The target was a helix-turn-helix transcriptional regulator from Microbacteriaceae, possibly just one domain of it: MSAPIKPMLMLEPPRRQKTFMGLLTPVQAARSIGVSVPELDAMRVAGNGPAAFALTSRVVRYSPAEVAAWKASQVAS

The starting binder was an antibody Fv, with a heavy chain (HC) and a light chain (LC): VH: QVQLQESGPELVKPGASVKISCKASGYTFTDGLMSWVKQSNGKSLEWIGIIMPFFGKANYNQKFKGKATLTVDQASSTAYMQLNSLTSEDSAVYYCVRGLYGYRAFDYWGQGTTLTVSS VL: DIVLTQSPSSIYASLGERVTLTCKASQDIKNYLNWFQQKPGKSPKTLIYRASRLKDGVPSRFSGGGSGQDYSLTISSLEFEDIGIYYCLQTSSLPYTFGGGTRLEIK

Predicted structure:
């Protein structure tokens, strides 16, 4: 059996899908909008931050599109 | 380290236009906002407008609509303000200032551009 | 437009003294208040944002407080380098507006 492990390693990619990739961590989203991570979390809980995706009950991510939409709304009148 | 470098002083005649630049460095230009502020007689401060560099979209103080036009060049990390139909009332120091989205802070200021409009 | 009223217009204080400046807004600005200092012939230097957050590199003798319509800037122990004009700026709603300034001088 010549190297069956190599094909199987190809079939175990990270669960981060490239077409779904581009989600921001709380650190990345906080940097993008110029706040601390605790402040971003407080804004999320208060409902006045960028829309977040709950991957689990404890894991949150932000899409670049939602962060951009939120940014646009901050200076519209 | 964040730095905003404005273009040099301008001496112009009434009726002319001027374009002031603000070169940003030390941060991701599209993560911030850029505001422009007029200071008259070394005291009176007025907010002119704000531009979102990522979108190239600006919002203006109604007082400056038609007077000021804000643009950016993302490639050079530079913001611009054009002032049209200049009068002596436009003689002032003009600042660019970086804004943060989340805190809505004005946190770093340019060194200022002195504009003198005289006959 | 939101009006910011700064008081007093001038302060004359001694070195080491505690100094407090106020900024009153015509409506609730939800802590979207900036404080900055300007020395003669110089560009502004931001001290405080979001009402109470000290900008990195600003001496810890500066602090900001208040909420709603009433805000303050405190210098716990006045130093000679603190001479200048202090402005507040609201970024709660467009158009953004400035206070008229408080001039701080040493006796």
């Amino acid at each position: 059996m010549s190297a069956p492990i190599k094909p199987m390693l190809m079939l175990e990619p990270p669960r981060r899908q490239k077409t779904f990739m581009g989600l921001l961590t709380p650190v990345q989203a906080a940097r993008s909008i110029g706040v601390s991570v605790p402040e971003l979390d407080a804004m999320r809980v208060a409902g006045n931050g960028p829309a977040a995706f709950a991957l689990t009950s404890r894991v949150v991510r932000y899409s670049p599109a939602e962060v951009a939409a939120w940014k646009a709304s901050q200076v519209a009148s | 380290q964040v730095q905003l470098q404005e273009s040099g002083p301008e001496l112009v005649k009434p009726g002319a236009s001027v374009k002031i630049s603000c070169k940003a460095s030390g941060y991701t230009f599209t993560d911030g906002l850029m505001s422009w502020v007029k200071q008259s007689n070394g005291k009176s401060l007025e907010w002119i407008g704000i531009i979102m560099p990522f979108f190239g979209k600006a919002n203006y103080n109604q007082k400056f609509k038609g007077k000021a036009t804000l643009t950016v060049d993302q490639a050079s990390s530079t913001a611009y303000m054009q002032l049209n139909s200049l009068t002596s009332e436009d003689s002032a120091v003009y600042y660019c200032v970086r804004g943060l989205y989340g805190y809505r802070a004005f946190d770093y200021w340019g060194q200022g551009t002195t504009l003198t409009v005289s006959s | 437009d939101i009006v910011l009223t700064q008081s007093p217009s001038s302060i004359y204080a001694s070195l080491g003294e505690r100094v407090t400046l106020t900024c009153k807004a015509s409506q609730d600005i939800k802590n979207y208040l900036n404080w900055f200092q300007q020395k003669p012939g110089k560009s502004p230097k931001t001290l405080i944002y979001r009402a109470s957050r000290l900008k990195d590199g600003v001496p810890s003798r500066f602090s900001g407080g208040g909420s709603g319509q009433d805000y303050s800037l405190t210098i716990s122990s006045l130093e000679f380098e603190d001479i200048g004009i202090y402005y507040c700026l609201q970024t709660s709603s467009l158009p953004y507006t400035f206070g008229g300034g408080t001039r701080l001088e040493i006796k």

Numbering is sequential along each chain, and residues without an HC or LC label are the target's. Every structure and binding outcome described here was predicted by computation, and none was measured.

The site combined two stretches of the target: Ser32 to Glu39, running from a helix through a loop into another helix, and the C-terminal helix around Lys71 to Val75. CDR-H3 spanned both. HC Tyr101 lay against Ile33, Trp70 and Lys71, and both it and HC Gly102 made backbone hydrogen bonds to Ile33. HC Leu100 met Gly34, HC Tyr103 covered Gly34, Val35 and Glu39, and HC Arg104 hydrogen-bonded to Gln74. Around this loop, HC Leu33 and HC Met52 contacted Val75, HC Phe55 rested on Ala68 and Ala72, and salt bridges joined HC Asp31 to Lys71 and LC Arg53 to Glu39.

Each variant was compared with the parent, the best design up to that point.

## Variant 1: HC 31, 50 and 52

With HC Asp31 to Asn, HC Ile50 to Leu and HC Met52 to Glu, predicted affinity fell. The neutral HC Asn31 still met Ser32 but gave up the salt bridge to Lys71, and HC Tyr101 lost Trp70. HC Leu50 sat more firmly on Val75, and HC Glu52 kept the methionine's contact there. The lost charge pair may have mattered, as may a carboxylate beside a hydrophobic valine.

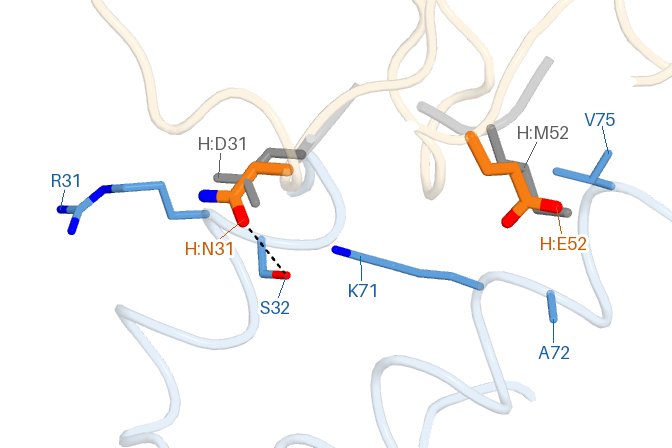
HC Asp31 to Asn and HC Met52 to Glu near Ser32, Lys71 and Val75, with old side chains gray, new ones orange and target residues blue. Throughout, dashed lines are the polar contacts of just the one model drawn; some don't hold up in repeat predictions, and the text doesn't count them.

## Variant 2: HC 52 and 103

HC Met52 to Glu and HC Tyr103 to Phe together underperformed badly in silico. The complex could not be modelled reliably, so the new contacts were unknown. In the parent, HC Met52 touched Val75, while HC Tyr103 hydrogen-bonded to the Ser36 backbone. Phenylalanine keeps the ring without its hydroxyl, but neither change could be blamed individually.

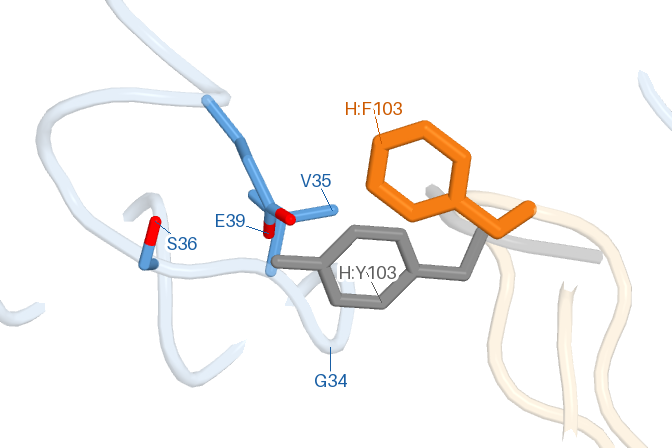
HC Tyr103 to Phe, shown with Gly34, Val35, Ser36 and Glu39.

## Variant 3: HC 33 and 101

Predicted binding was weaker with HC Leu33 to Lys and HC Tyr101 to Phe. HC Lys33 left Val75 and only grazed Gln74 and Ser77. HC Phe101 kept the ring contacts with Ile33, Trp70 and Lys71, though the backbone hydrogen bond to Ile33 disappeared. CDR-H2 contacts also shifted, with HC Phe54 replacing HC Phe55 on Ala68, HC Phe55 reaching Lys71 and HC Lys57 reaching Val75. These gains apparently did not offset the losses.

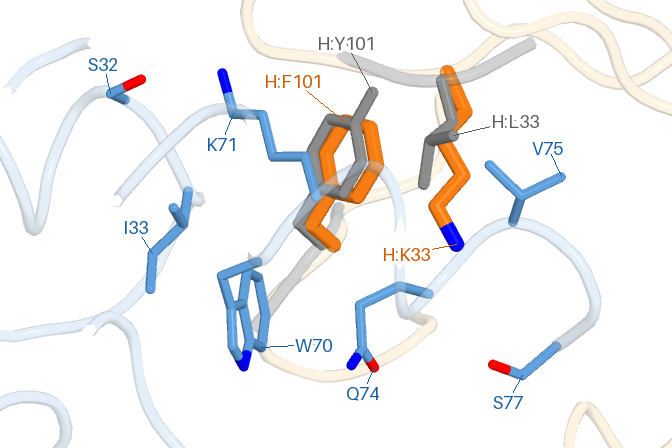
HC Tyr101 to Phe and HC Leu33 to Lys, shown with Ile33, Trp70, Lys71, Gln74, Val75 and Ser77.

## Variant 4: HC 50 and 55, LC 96

The combination of HC Ile50 to Val, HC Phe55 to Met and LC Tyr96 to Gly was predicted to be deleterious. Where the phenylalanine had covered Ala68 and Ala72, HC Met55 merely brushed Ala72, and HC Phe54 took over Ala68. HC 50 stayed marginal to Val75. LC 96 had no stable target contact in either form, although removing a whole ring there could have weakened support for the neighboring loops.

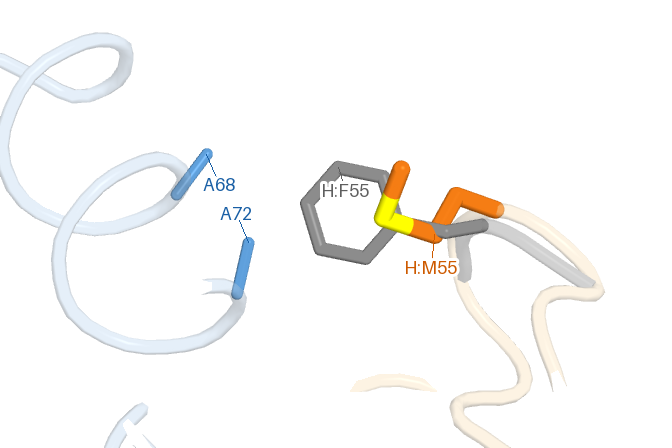
HC Phe55 to Met, shown with Ala68 and Ala72.

## Variant 5: HC 52, LC 53

Pairing HC Met52 to Glu with LC Arg53 to Lys was computed to be unfavorable. HC Glu52 stayed on Val75, but LC Lys53 did not hold the salt bridge to Glu39. Lysine retains the charge, with less reach and fewer hydrogen-bond donors than arginine. The missing bridge was a plausible cost, despite a new hydrogen bond from the HC Thr30 backbone to Lys71 and a contact between HC Phe54 and Ala68.

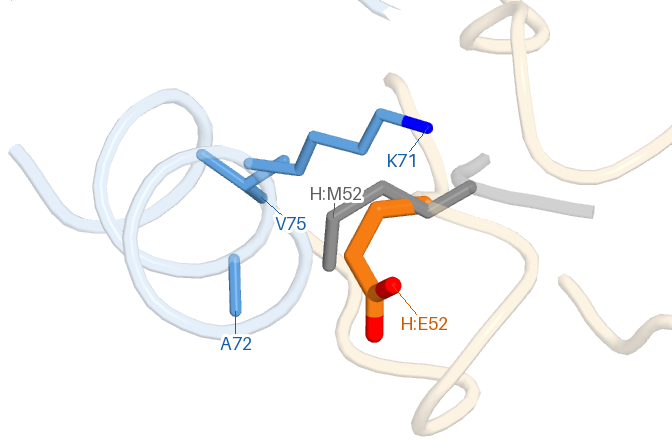
HC Met52 to Glu, shown with Lys71, Ala72 and Val75.

## Variant 6: HC 31 and 52, LC 94

HC Asp31 to Asn, HC Met52 to Arg and LC Leu94 to Phe made predicted affinity fall sharply. No dependable binding orientation emerged. The changes removed the acidic partner of Lys71, put a long cation where methionine had met Val75, and enlarged a residue that had only skimmed Val75 and Ser77. A more positive surface may have suited the neighborhood of Lys71 poorly.

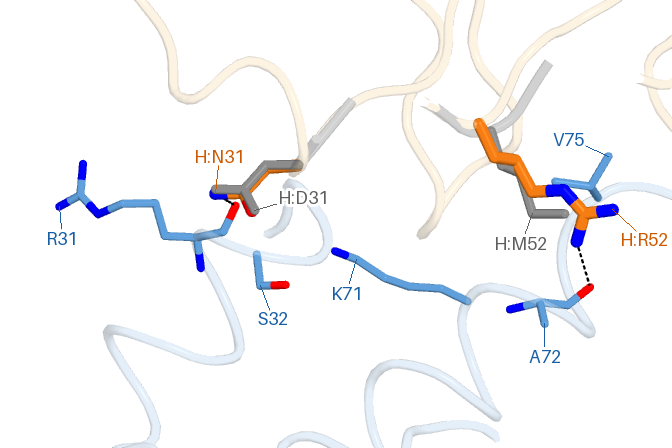
HC Asp31 to Asn and HC Met52 to Arg, shown with Ser32, Lys71, Ala72 and Val75.

## Variant 7: HC 102, LC 96

The variant carrying HC Gly102 to Arg and LC Tyr96 to Leu strongly underperformed in silico. Its placement on the target was uncertain. HC Gly102 had come close enough to Ile33 for a backbone hydrogen bond, and such an approach may leave little room for arginine. LC Tyr96 had no persistent target contact to lose, though an indirect effect remained possible.

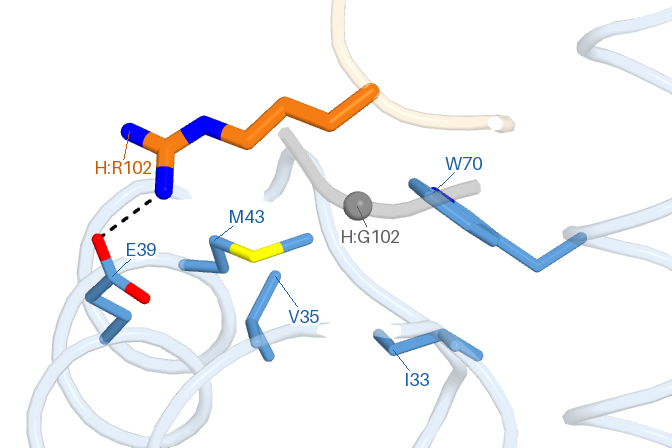
HC Gly102 to Arg, shown with Ile33, Val35, Glu39, Met43 and Trp70.

## Variant 8: HC 52, 55 and 103

With HC Met52 to Glu, HC Phe55 to Asn and HC Tyr103 to Phe, predicted affinity rose, and this variant became the parent. HC Glu52 remained on Val75, while HC Asn55 let go of the target. HC Phe103 kept Val35 and Glu39 but lost Gly34 and the Ser36 hydrogen bond. HC Tyr101 gained Val75 as HC Leu33 drew back from it. The HC Asp31 salt bridge and the HC Tyr101 backbone hydrogen bond both vanished.

So many losses hardly explained the gain. However, only HC Phe55 to Asn separated this design from variant 2, so that change was computed to be favorable alongside the other two. Perhaps removing the ring let the Fv settle differently against the C-terminal helix.

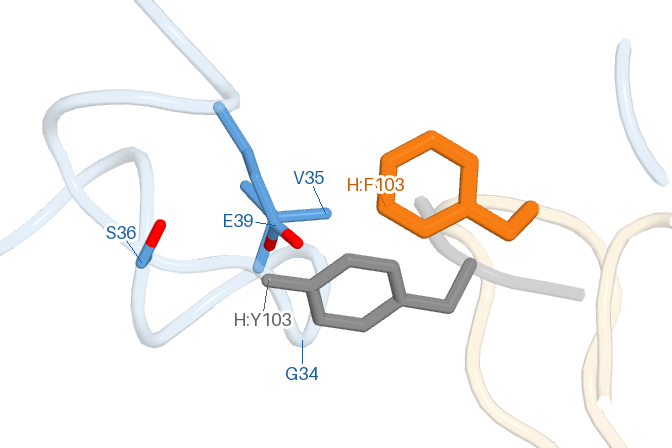
HC Tyr103 to Phe, shown with Gly34, Val35, Ser36 and Glu39.

## Variant 9: HC 103, LC 55

HC Phe103 to Tyr, together with LC Lys55 to His, gave weaker predicted binding. The restored tyrosine regained Gly34 and hydrogen-bonded to both the backbone and side chain of Ser36, and HC Phe54 picked up Lys71. LC 55 stayed clear of the target. The richer contacts did not account for the decline, which might reflect the cost of desolvating a hydroxyl or an indirect effect of the histidine.

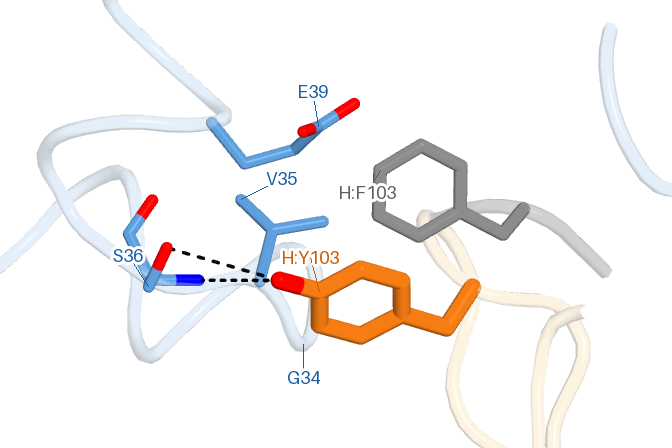
HC Phe103 to Tyr, shown with Gly34, Val35, Ser36 and Glu39.

## Variant 10: HC 31, 33 and 104

Changing HC Asp31 to Thr, HC Leu33 to Glu and HC Arg104 to Lys was predicted to be highly deleterious. The model gave no trustworthy arrangement of the complex. In the parent, HC Asp31 met Ser32, HC Leu33 lightly touched Val75, and HC Arg104 both lay against Gln74 and hydrogen-bonded to it. Another carboxylate near Val75, or the loss of the guanidinium at Gln74, could each have been costly.

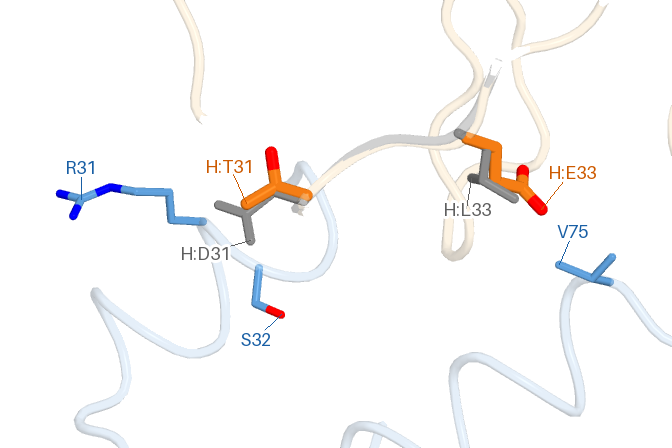
HC Asp31 to Thr and HC Leu33 to Glu near Arg31, Ser32 and Val75, with the variant laid onto the parent's pose.

## Variant 11: HC 54, LC 53

HC Phe54 to Ile with LC Arg53 to Lys outperformed the parent in silico, and both changes were carried forward. Neither residue at HC 54 engaged the target consistently. LC Lys53 kept the salt bridge to Glu39, unlike in variant 5, so lysine's ability to make it seemed to depend on the rest of the design. The contacts offered no clear reason for the improvement.

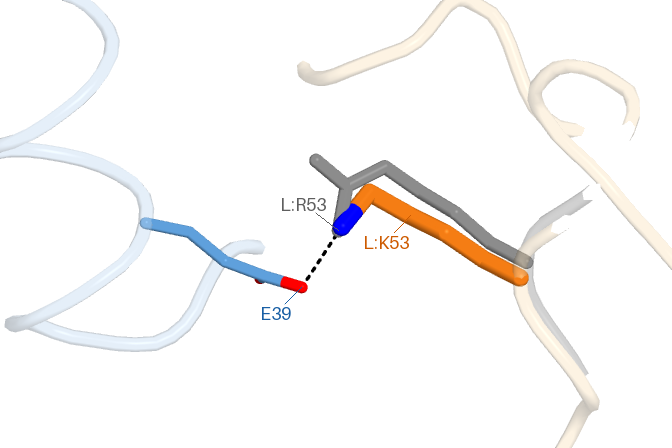
LC Arg53 to Lys, shown with Glu39.

## Variant 12: HC 101, LC 53

Predicted binding was much weaker after HC Tyr101 to Glu and LC Lys53 to Asn. The Fv could not be placed with confidence. HC Tyr101 had fitted against Ile33, Lys71 and Val75, a largely nonpolar surface that glutamate would probably cover poorly, even with a lysine nearby. Asparagine at LC 53 could not form a salt bridge with Glu39. Either loss might have sufficed.

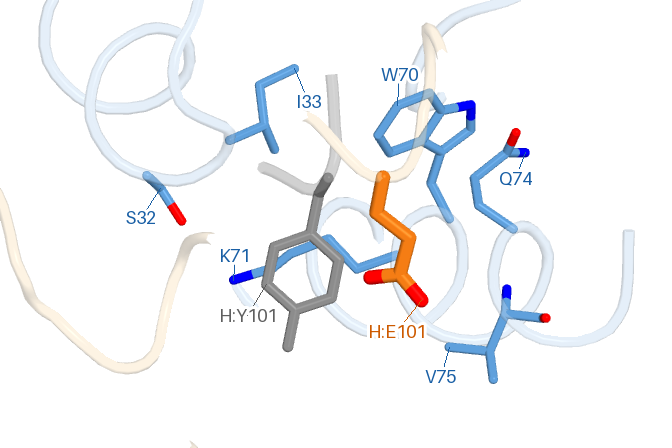
HC Tyr101 to Glu, shown with Ile33, Trp70, Lys71 and Val75.

## Variant 13: HC 31, LC 49

HC Asp31 to Asn and the framework change LC Tyr49 to Ile were together predicted to be beneficial, making this the new parent. HC Asn31 kept the Ser32 contact. In contrast to variants 1 and 6, the parent had no salt bridge to Lys71, so neutralizing the aspartate may have cost little. LC Ile49 gave up the tyrosine's faint contact with Glu39. No new interaction explained the gain.

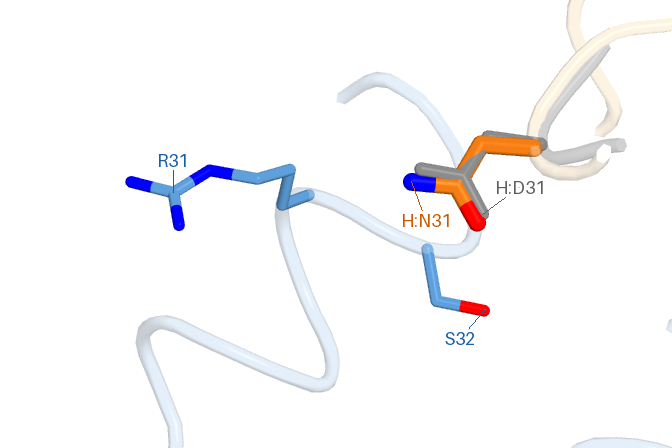
HC Asp31 to Asn, shown with Arg31 and Ser32.

## Variant 14: HC 50, LC 92 and 96

The set of HC Ile50 to Thr, LC Ser92 to Glu and LC Tyr96 to Phe was computed to be strongly unfavorable. HC Thr50 lost a light contact with Val75, LC Phe96 lost those with Gln74 and Val75, and LC 92 remained off the target. HC Leu33 returned to Val75, while HC Arg104 no longer lay against Gln74, though it gained a hydrogen bond to that residue's backbone. These modest shifts suggested a looser fit around the helix but only partly explained so large a drop.

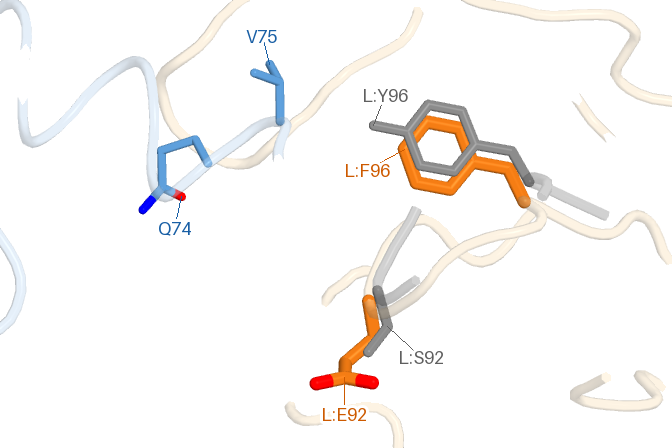
LC Tyr96 to Phe and LC Ser92 to Glu, shown with Gln74 and Val75.

## Variant 15: HC 102 and 104, LC 94

Predicted affinity fell steeply with HC Gly102 to Ala, HC Arg104 to Thr and LC Leu94 to Ser. HC Ala102 preserved the backbone hydrogen bond to Ile33, but the short HC Thr104 scarcely reached Gln74, and LC Ser94 retained only a glancing contact with Ser77. HC Phe103 came away from Val35 and Glu39. CDR-H3 thus appeared to loosen on both stretches of the site, despite added contacts from HC Leu33 to Val75 and LC Lys53 to Glu39.

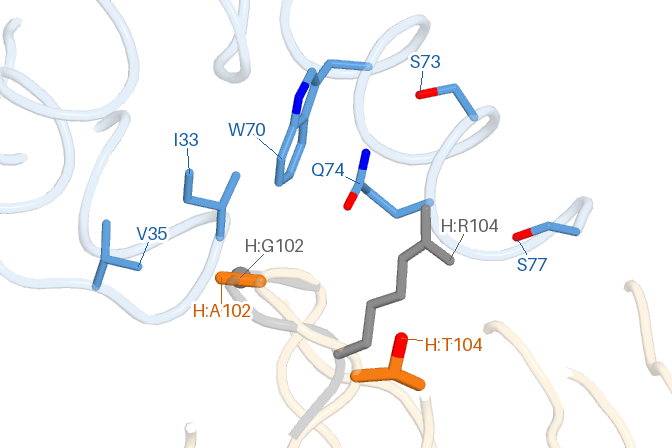
HC Gly102 to Ala and HC Arg104 to Thr, shown with Ile33, Val35, Trp70 and Gln74.

## The final design

Variant 13 was the best overall, with far stronger predicted binding than the start and a moderately confident modelled interface. It carried HC Asn31, HC Glu52, HC Ile54, HC Asn55, HC Phe103, LC Ile49 and LC Lys53.

Its sequence was: VH: QVQLQESGPELVKPGASVKISCKASGYTFTNGLMSWVKQSNGKSLEWIGIIEPINGKANYNQKFKGKATLTVDQASSTAYMQLNSLTSEDSAVYYCVRGLYGFRAFDYWGQGTTLTVSS VL: DIVLTQSPSSIYASLGERVTLTCKASQDIKNYLNWFQQKPGKSPKTLIIRASKLKDGVPSRFSGGGSGQDYSLTISSLEFEDIGIYYCLQTSSLPYTFGGGTRLEIK

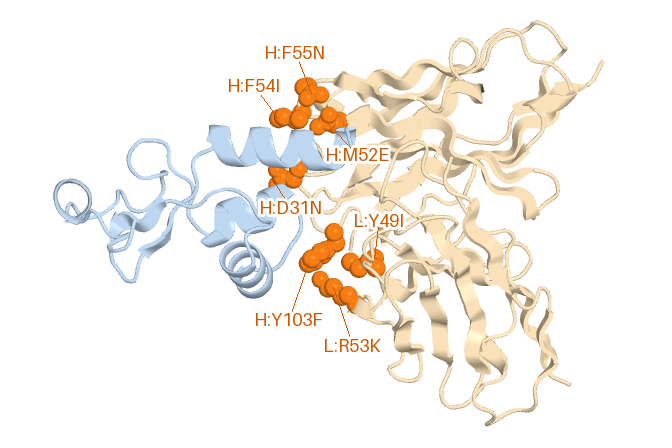
The whole final complex, with the target pale blue, the binder pale orange and side chains that differ from the start as orange spheres.

## What the predictions favor

Because the changes came in groups, most preferences are inferences. CDR-H3 carried the interface, and the predictions favor leucine at HC 100 against Gly34, tyrosine at HC 101 across Ile33, Lys71 and Val75, and glycine at HC 102 with its backbone bonded to Ile33. They also favor an aromatic ring at HC 103 over Val35 and Glu39, and arginine at HC 104 for Gln74.

At the edges, they favor a cation at LC 53 paired with Glu39. Asparagine served at HC 31 beside Ser32 once the Lys71 salt bridge had gone, and glutamate at HC 52 against Val75 appeared in improved designs only alongside HC Asn55 and HC Phe103.

The predictions argue against charge at HC 33 or HC 101, bulk at HC 102, shortening HC Arg104, and disturbing HC Ile50, LC Leu94 or LC Tyr96 near Val75. More contacts did not reliably mean stronger predicted binding, and the designs that fared best kept CDR-H3 seated across both stretches of the site.